Interviewer: The target is an HTH LytTR-type domain-containing protein from Cytophagales, possibly just one domain of it: MKTIISMNTFTKSIIPEKLIYNYGKKAVEFNNIKYIESFAGNYSMIRLNGKGYICSSFTLKHYTSKLEGRCNFFLARKGLLLNLEFIQEIVDEKGVKSVRLSTGEVFKLSRRLGSRLIDYLNEN

The starting binder is this nanobody: QLQLVESGGGLVQAGGSLRLSCTASGSSDLMGWFRQGPGKEREFVAVIFSDGGNTYYADSVKGRFTISRDNAKNTLYLQMNSLKSEDTAVYYCAAATLKGEFELVWGKGTRVTVSS

Modelled complex:
Amino acid sequence: MKTIISMNTFTKSIIPEKLIYNYGKKAVEFNNIKYIESFAGNYSMIRLNGKGYICSSFTLKHYTSKLEGRCNFFLARKGLLLNLEFIQEIVDEKGVKSVRLSTGEVFKLSRRLGSRLIDYLNEN
Amino acid sequence: QLQLVESGGGLVQAGGSLRLSCTASGSSDLMGWFRQGPGKEREFVAVIFSDGGNTYYADSVKGRFTISRDNAKNTLYLQMNSLKSEDTAVYYCAAATLKGEFELVWGKGTRVTVSS
């Protein structure tokens, strides 16, 4: 295992914004969302910091259009929109790149999008 | 409020099998299993949809675990075969409505310990 990126501070200014859900009745700050995954074809699963999940009937594309580039979210592979604030490290094991979140989750990266993520993080 | 009650957890030897059950107080569009191992975050295991019975599994359990449900009894099952020590966790039943954006509803969990 070879560490390619270790936790670096994303220096982009971040204005607190919220995801409004449950027909407008609830809100969660974007900095409390760790990642959003495409799920079962046309659904999305939103992983909150802590133990919560939000199940969504919207596709990941809906969230990518709202979040990528504005709120420290990055499409790290097909079907996975990551919050960069939670990245602890990116490692390479025998040519397979993976991202580890500060909360312990590990996701394999695709070759192309993983390289884009690494380039993005190195440029800040 | 939808209530979920898990059962069937216990101590089992590596390579063994165990079947978990979850009884729901009402119907839901999606039910599933998540787990939380020692010192780890809660993670997805498997889900099943109420219509058509489509299933989805985490890579770590695919081929070893089978999710199923009995809609008449509002009961969800997880058949766990070829158990490994890394399957040791508290297993949580979860349910959701698939119309909009809703937090998962959780049961209180059932503990599975896989010994070597």
């Amino acid at each position: 295992m070879k560490t390619i990126i270790s936790m670096n501070t994303f220096t982009k200014s971040i204005i607190p914004e919220k995801l409004i859900y449950n027909y407008g009745k609830k809100a969660v700050e974007f900095n409390n969302i760790k990642y959003i995954e495409s799920f079962a074809g046309n659904y999305s699963m939103i992983r909150l910091n802590g133990k919560g999940y939000i199940c969504s009937s919207f596709t990941l594309k809906h969230y990518t259009s709202k979040l990528e580039g504005r709120c420290n979210f990055f499409l790290a592979r097909k079907g996975l929109l990551l919050n960069l604030e939670f990245i602890q490290e990116i490692v390479d094991e025998k040519g397979v790149k993976s991202v580890r979140l500060s909360t312990g989750e590990v996701f394999k990266l695709s070759r192309r999008l993983g390289s884009r993520l690494i380039d993005y993080l190195n440029e800040n | 409020q939808l209530q979920l009650v898990e059962s069937g957890g216990g101590l089992v030897q590596a390579g063994g099998s165990l079947r978990l059950s979850c009884t729901a107080s009402g119907s839901s569009d999606l039910m599933g299993w998540f787990r939380q191992g020692p010192g780890k975050e809660r993670e997805f295991v498997a889900v099943i949809f109420s219509d058509g019975g489509n299933t989805y599994y985490a890579d770590s359990v695919k081929g070893r675990f089978t999710i199923s449900r009995d809609n008449a009894k509002n009961t969800l099952y997880l058949q766990m075969n070829s158990l490994k020590s890394e399957d040791t966790a508290v297993y949580y039943c979860a349910a959701a409505t698939l119309k909009g954006e809703f937090e998962l509803v959780w049961g209180k969990g059932t503990r599975v310990t896989v010994s070597s």

Where do they meet?

Designer: The binder's long loop, around positions 98 to 104, pairs with the target backbone from Y53 to S57 and reaches target Y21, N22 and Y23. Binder F44 and V47 rest on target F39. Numbering is sequential along each chain, without an antibody scheme. All structures and binding effects here are computed, so experiments might show something different.

Interviewer: The first round is L98N. What happens?

Designer: The leucine rests against target Y43. With asparagine, the modelled interaction gets stronger, and this becomes the working design. N98 only grazes target Y23, but binder D29 and K99 gain hydrogen bonds to target Y43, so the benefit may be indirect.

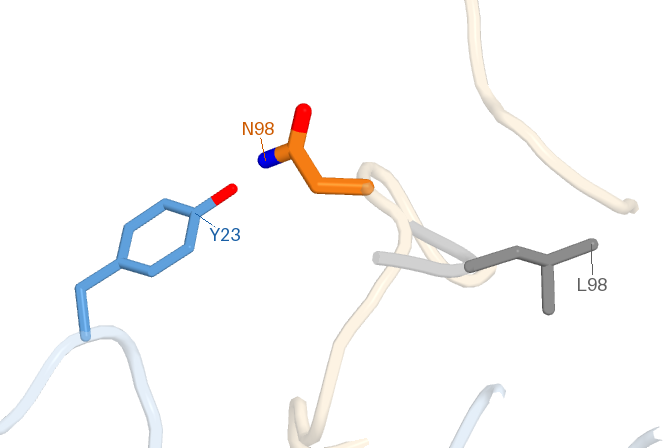
L98N near target Y23, with the old side chain gray, the new one orange and target residues blue. Here and below, any dashes link polar atoms that lie close in one sampled model; the discussion ignores those that don't recur across predictions.

Interviewer: What about D29E/G100T/E101N?

Designer: D29 hydrogen-bonds to target Y43, and G100 to target S57. E101 touches target Y21, S56 and F58 and bonds to N22 and Y63. The predicted interaction becomes much weaker. E29 has no steady partner, and although T100 and N101 find contacts around target C55 and S57, binder A96, E103 and L104 lose some. The loop may be shifting to accommodate threonine.

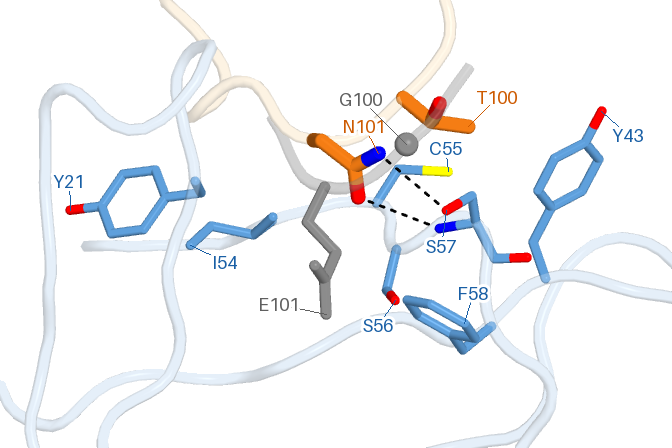
E101N and G100T among target Y21, Y43 and I54 through F58.

Interviewer: How does V47D/G100Y fare?

Designer: V47 sits on target F39, while G100 pairs with the backbone of target S57. Here the modelled interaction weakens sharply, and the binder cannot be placed reliably. A charge against an aromatic ring or a bulky group replacing glycine could each be responsible.

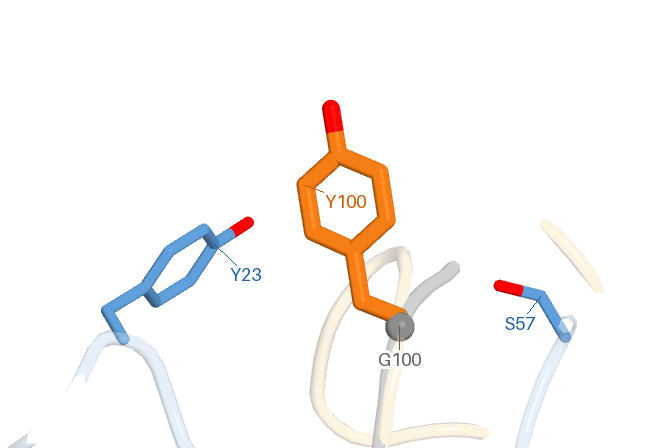
G100Y with target Y23 and S57.

Interviewer: And E101R/F102P?

Designer: Both original residues make backbone hydrogen bonds, E101 to target N22 and F102 to target C55. The computed interaction is far weaker, with no trustworthy arrangement of the complex. Proline lacks the amide hydrogen used in strand pairing, a plausible cause, though the charge reversal may also matter.

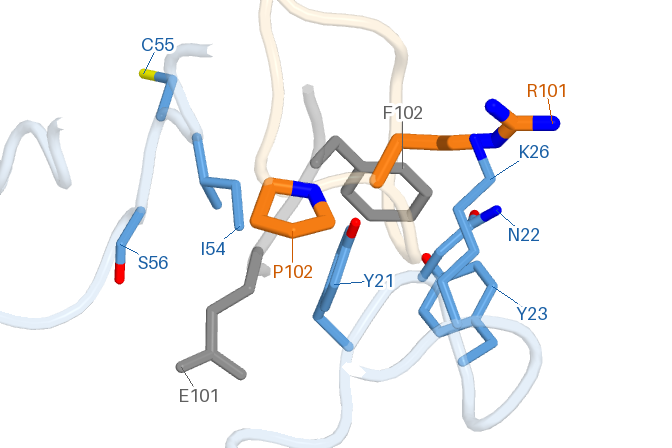
E101R and F102P overlaid on the earlier pose, near target N22, Y23 and C55.

Interviewer: What comes of K99S/E101F/L104W?

Designer: K99 bonds to target Y43, E101 lies against target Y21, S56 and F58, and L104 covers target M45, Y53 and C55. The modelled interaction gets much weaker. The binder's position is too uncertain to read contacts from, but two large rings might overcrowd the loop.

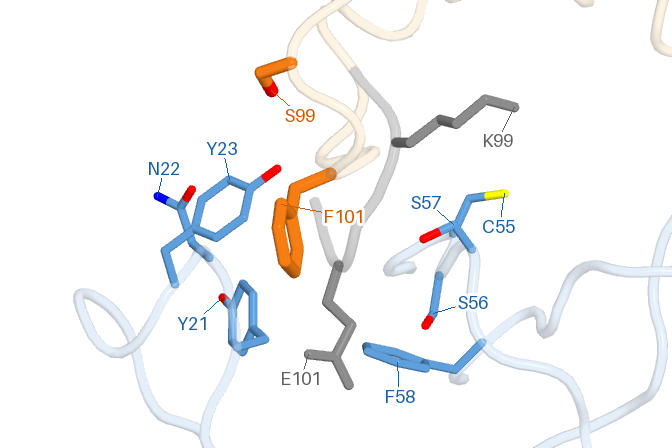
E101F and K99S beside target Y21 through Y23 and C55 through F58.

Interviewer: What does N98L/F102M do?

Designer: N98 skims target Y23, while F102 leans on target N22 and Y23 and pairs with C55. The predicted interaction strengthens, and both mutations enter the working design. Leucine returns to target Y43, methionine keeps the ring's contacts, and binder E101 gains packing against target L19 and I54. A flexible side chain at 102 may let the loop settle, although this round cannot separate the two changes.

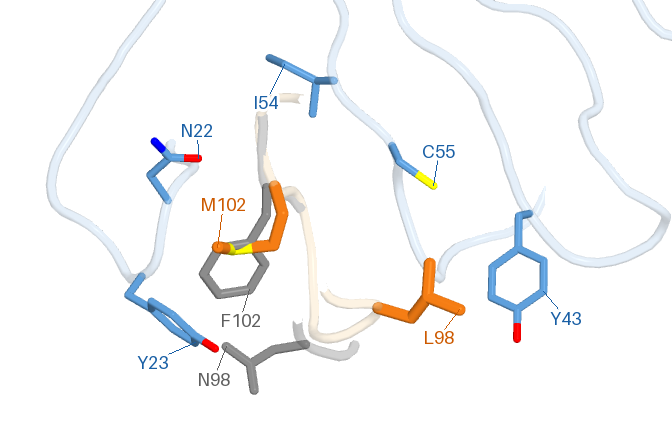
F102M and N98L with target N22, Y23, Y43, I54 and C55.

Interviewer: What about V47I alone?

Designer: Valine touches target F39. Adding a single carbon makes the modelled interaction far weaker. Isoleucine still meets that ring, while binder E41 loses a salt bridge to target K34. These contacts hardly explain so large an effect, though the space may fit valine closely.

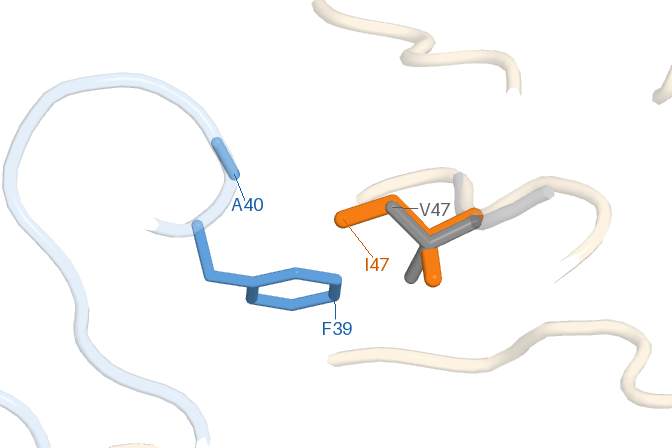
V47I beside target F39 and A40.

Interviewer: How about V47Y/L98R/M102S?

Designer: V47 contacts target F39, L98 target Y43, and M102 target N22 and Y23. A much weaker interaction is predicted. Y47 stays on target F39, but R98 trades its packing for a hydrogen bond to target N22, and S102 retains only its backbone bond. Binder E101 and E103 also lose backbone bonds to target N22, suggesting that hydrophobic packing helps hold the loop in place.

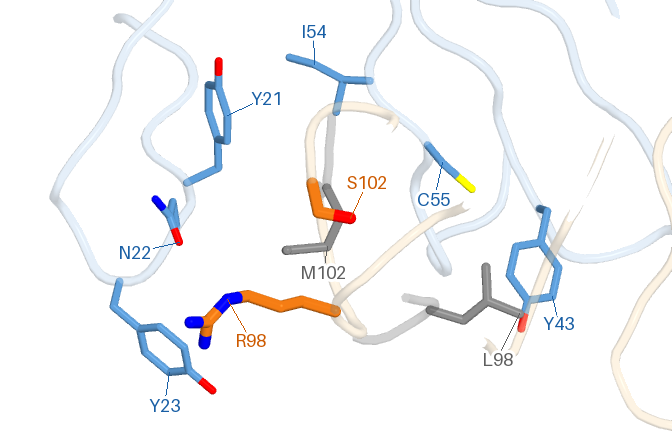
M102S and L98R near target N22, Y23, Y43 and C55.

Interviewer: Where does V47I/F49P/L104Y land?

Designer: V47 meets target F39, F49 covers target A40 and Y43, and L104 packs and pairs with target Y53. The modelled interaction gets weaker. P49 has no lasting contact, Y104 packs along target Y53 to C55 without the backbone bond, and binder F44 leaves target F39. Any of these could contribute, but they don't explain why the drop is smaller than with V47I alone.

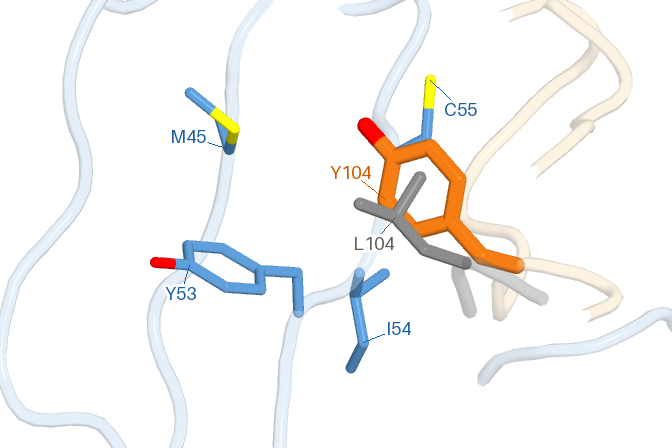
L104Y with target M45, Y53, I54 and C55.

Interviewer: And the round with E101W/E103F?

Designer: E101 nestles among target L19, Y21 and F58 and bonds to Y63, while E103 forms a salt bridge with target K26. The computed interaction weakens greatly. W101 now reaches target I20 and V28, and F103 lies on target L48 and I54. Both of those polar links vanish, and binder M102 loses its packing, so the rings probably displace the loop.

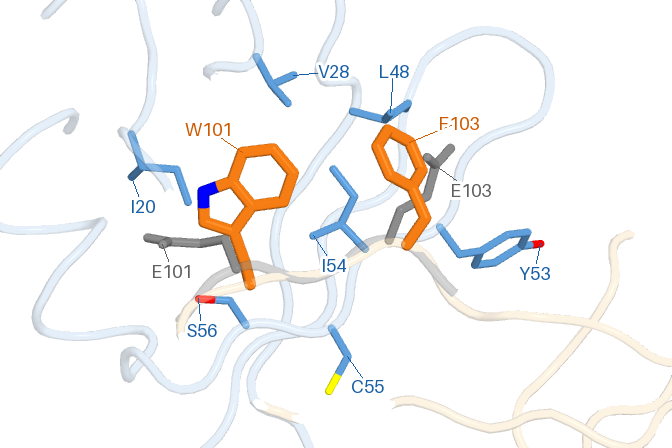
E101W and E103F among target I20, V28, L48 and I54.

Interviewer: What happens with F49L/D51N/T97E?

Designer: F49 rests on target A40 and Y43, D51 has no regular partner, and T97 brushes target Y23. The modelled interaction gets stronger, so all three join the working design. L49 touches its neighbours only lightly, and neither N51 nor E97 holds a contact. Elsewhere, binder Y56 gains target G41, binder E103 adds a hydrogen bond to target N22, and binder L104 reaches target C55. The binder may seat better overall, with no single mutation clearly responsible.

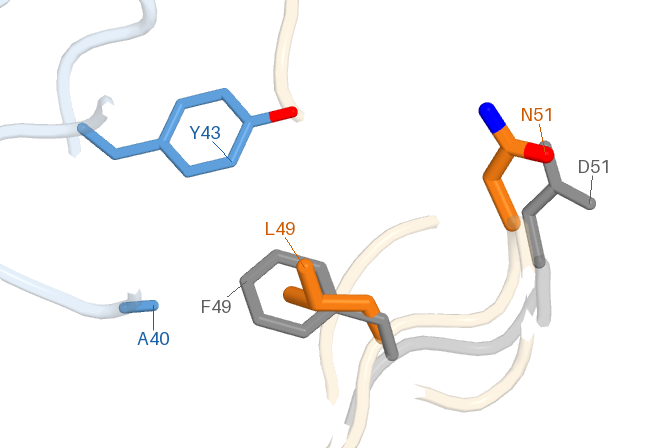
F49L and D51N with target A40 and Y43.

Interviewer: What does V47I/G100P/L104I give?

Designer: V47 lies on target F39, G100 bonds to target S57, and L104 spans target M45, Y53 and C55. The predicted interaction is much weaker. P100 and I104 preserve backbone pairing, but one bond to target S57 goes, and binder E101 slips off target Y21 and I54. V47I was costly alone and may account for much of this.

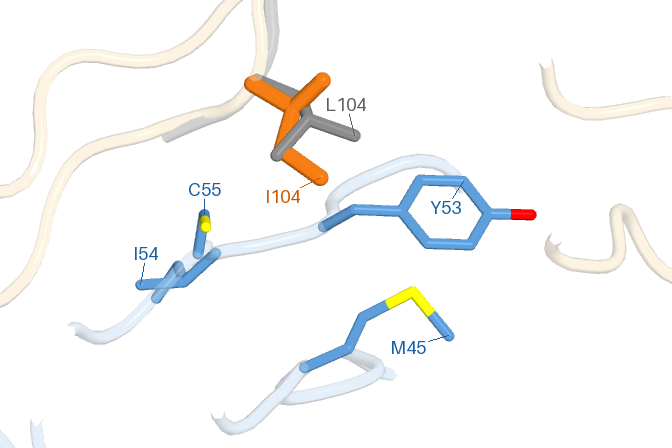
L104I beside target M45, Y53, I54 and C55.

Interviewer: And S28T/M102S?

Designer: S28 makes no consistent contact, whereas M102 presses against target N22 and Y23. In the model, the interaction weakens. T28 remains unengaged, and S102 keeps its backbone bond to target C55 but loses the packing. Binder E101 and E103 again lose bonds to target N22, which suggests that a substantial side chain at 102 supports its neighbours.

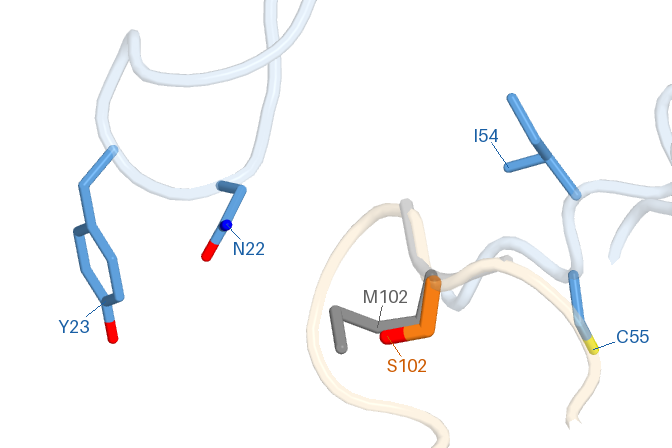
M102S with target N22, Y23, I54 and C55.

Interviewer: How does K99N/M102F compare?

Designer: K99 lightly touches target Y23 and S57, and M102 sits against target N22 and Y23. The modelled interaction comes out weaker. Both replacements keep those contacts, but binder R42, Y56 and E101 each lose a packing partner. This fits a preference for methionine over phenylalanine, though K99N clouds the comparison.

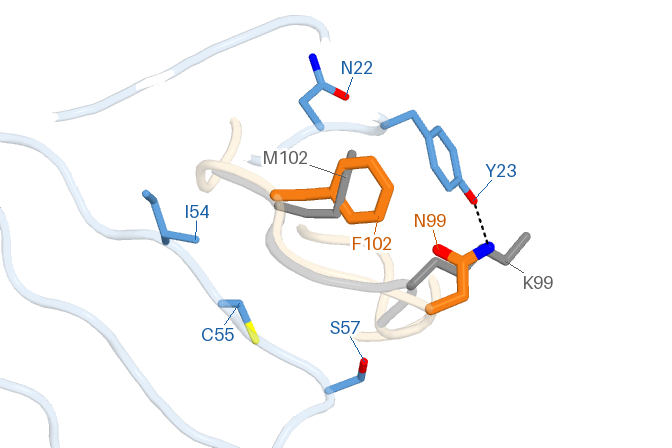
M102F and K99N near target N22, Y23, C55 and S57.

Interviewer: What about L30Y/L98I?

Designer: L30 contacts target F39, and L98 target Y43. The pair gives a weaker predicted interaction. Y30 adds target M45 and I98 adds target S57, yet binder R42 stops packing against target Y53 and binder E103 loses a bond to target N22. The added contacts may come at the expense of fit elsewhere.

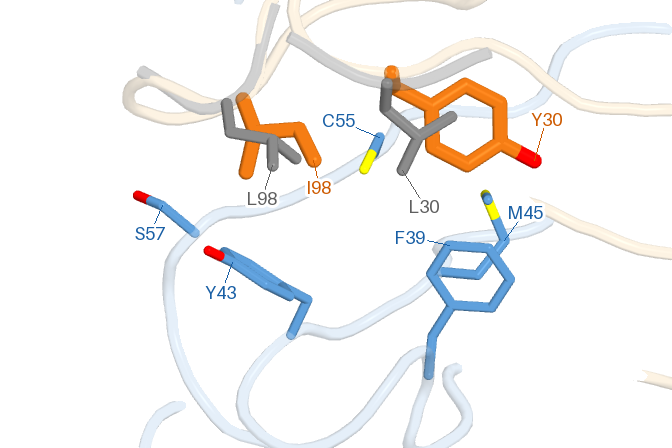
L98I and L30Y among target F39, Y43, M45 and S57.

Interviewer: What follows from L98I/E101I?

Designer: L98 rests on target Y43, and E101 touches target L19, Y21, I54 and F58 while bonding to N22 and Y63. The modelled interaction is essentially unchanged, and the working design stays. I98 keeps target Y43. I101 loses the bond to target Y63 but preserves the backbone pairing and much of the packing, so those may matter more than charge here.

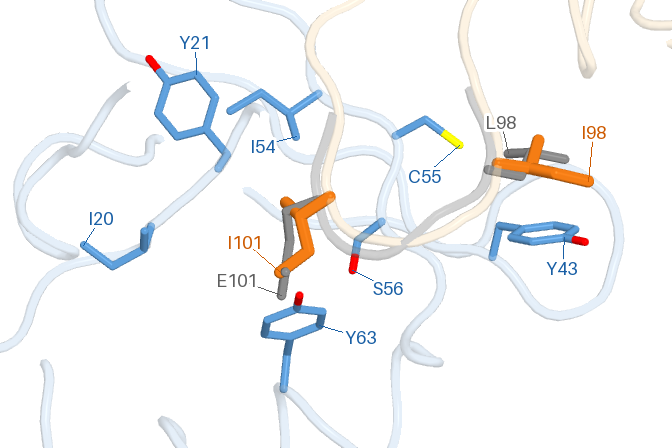
E101I and L98I with target Y21, Y43, S56 and Y63.

Interviewer: And E101L/E103D?

Designer: E101 starts with those same contacts, while E103 leans on target Y21, bonds to N22 and pairs its charge with K26. The computed interaction gets weaker. D103 keeps all these partners, and L101 packs much as before without the bond to target Y63. Isoleucine lost that bond too, so the contacts leave this unexplained. Leucine's shape or aspartate's shorter reach might be the cause.

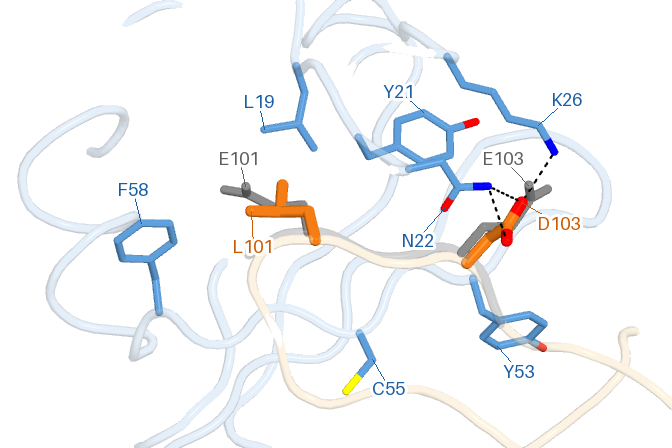
E101L and E103D near target L19, Y21, N22, K26 and F58.

Interviewer: Which variant ranks highest overall?

Designer: The one carrying F49L/D51N/T97E/F102M, with leucine back at 98. Its modelled interaction is far stronger than the starting design's, and its interface is predicted with confidence: QLQLVESGGGLVQAGGSLRLSCTASGSSDLMGWFRQGPGKEREFVAVILSNGGNTYYADSVKGRFTISRDNAKNTLYLQMNSLKSEDTAVYYCAAAELKGEMELVWGKGTRVTVSS

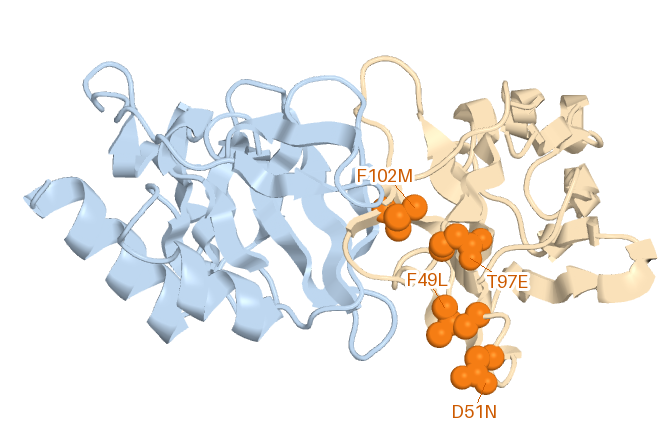
The whole complex, with the target pale blue, the binder pale orange and the side chains of F49L/D51N/T97E/F102M as orange spheres.

Interviewer: What does this target want from a binder?

Designer: The predictions favor a loop whose backbone pairs with the target: binder G100 with target S57, 101 with N22, 102 with C55, and 104 with Y53. They favor methionine at 102, glutamate at 103 facing target K26, and leucine at 104. Position 101 appears to accept glutamate or isoleucine, and 98 can be leucine or asparagine, depending on context. Outside the loop, they favor binder L30, F44 and V47 around target F39. L49, N51 and E97 are supported only as a set.

The clearest thing to avoid is replacing binder V47, even with isoleucine. Variants with aromatic rings at 101, 103 or 104, serine or proline at 102, or a replacement for G100 also have weaker predicted interactions, though those mutations always came with others.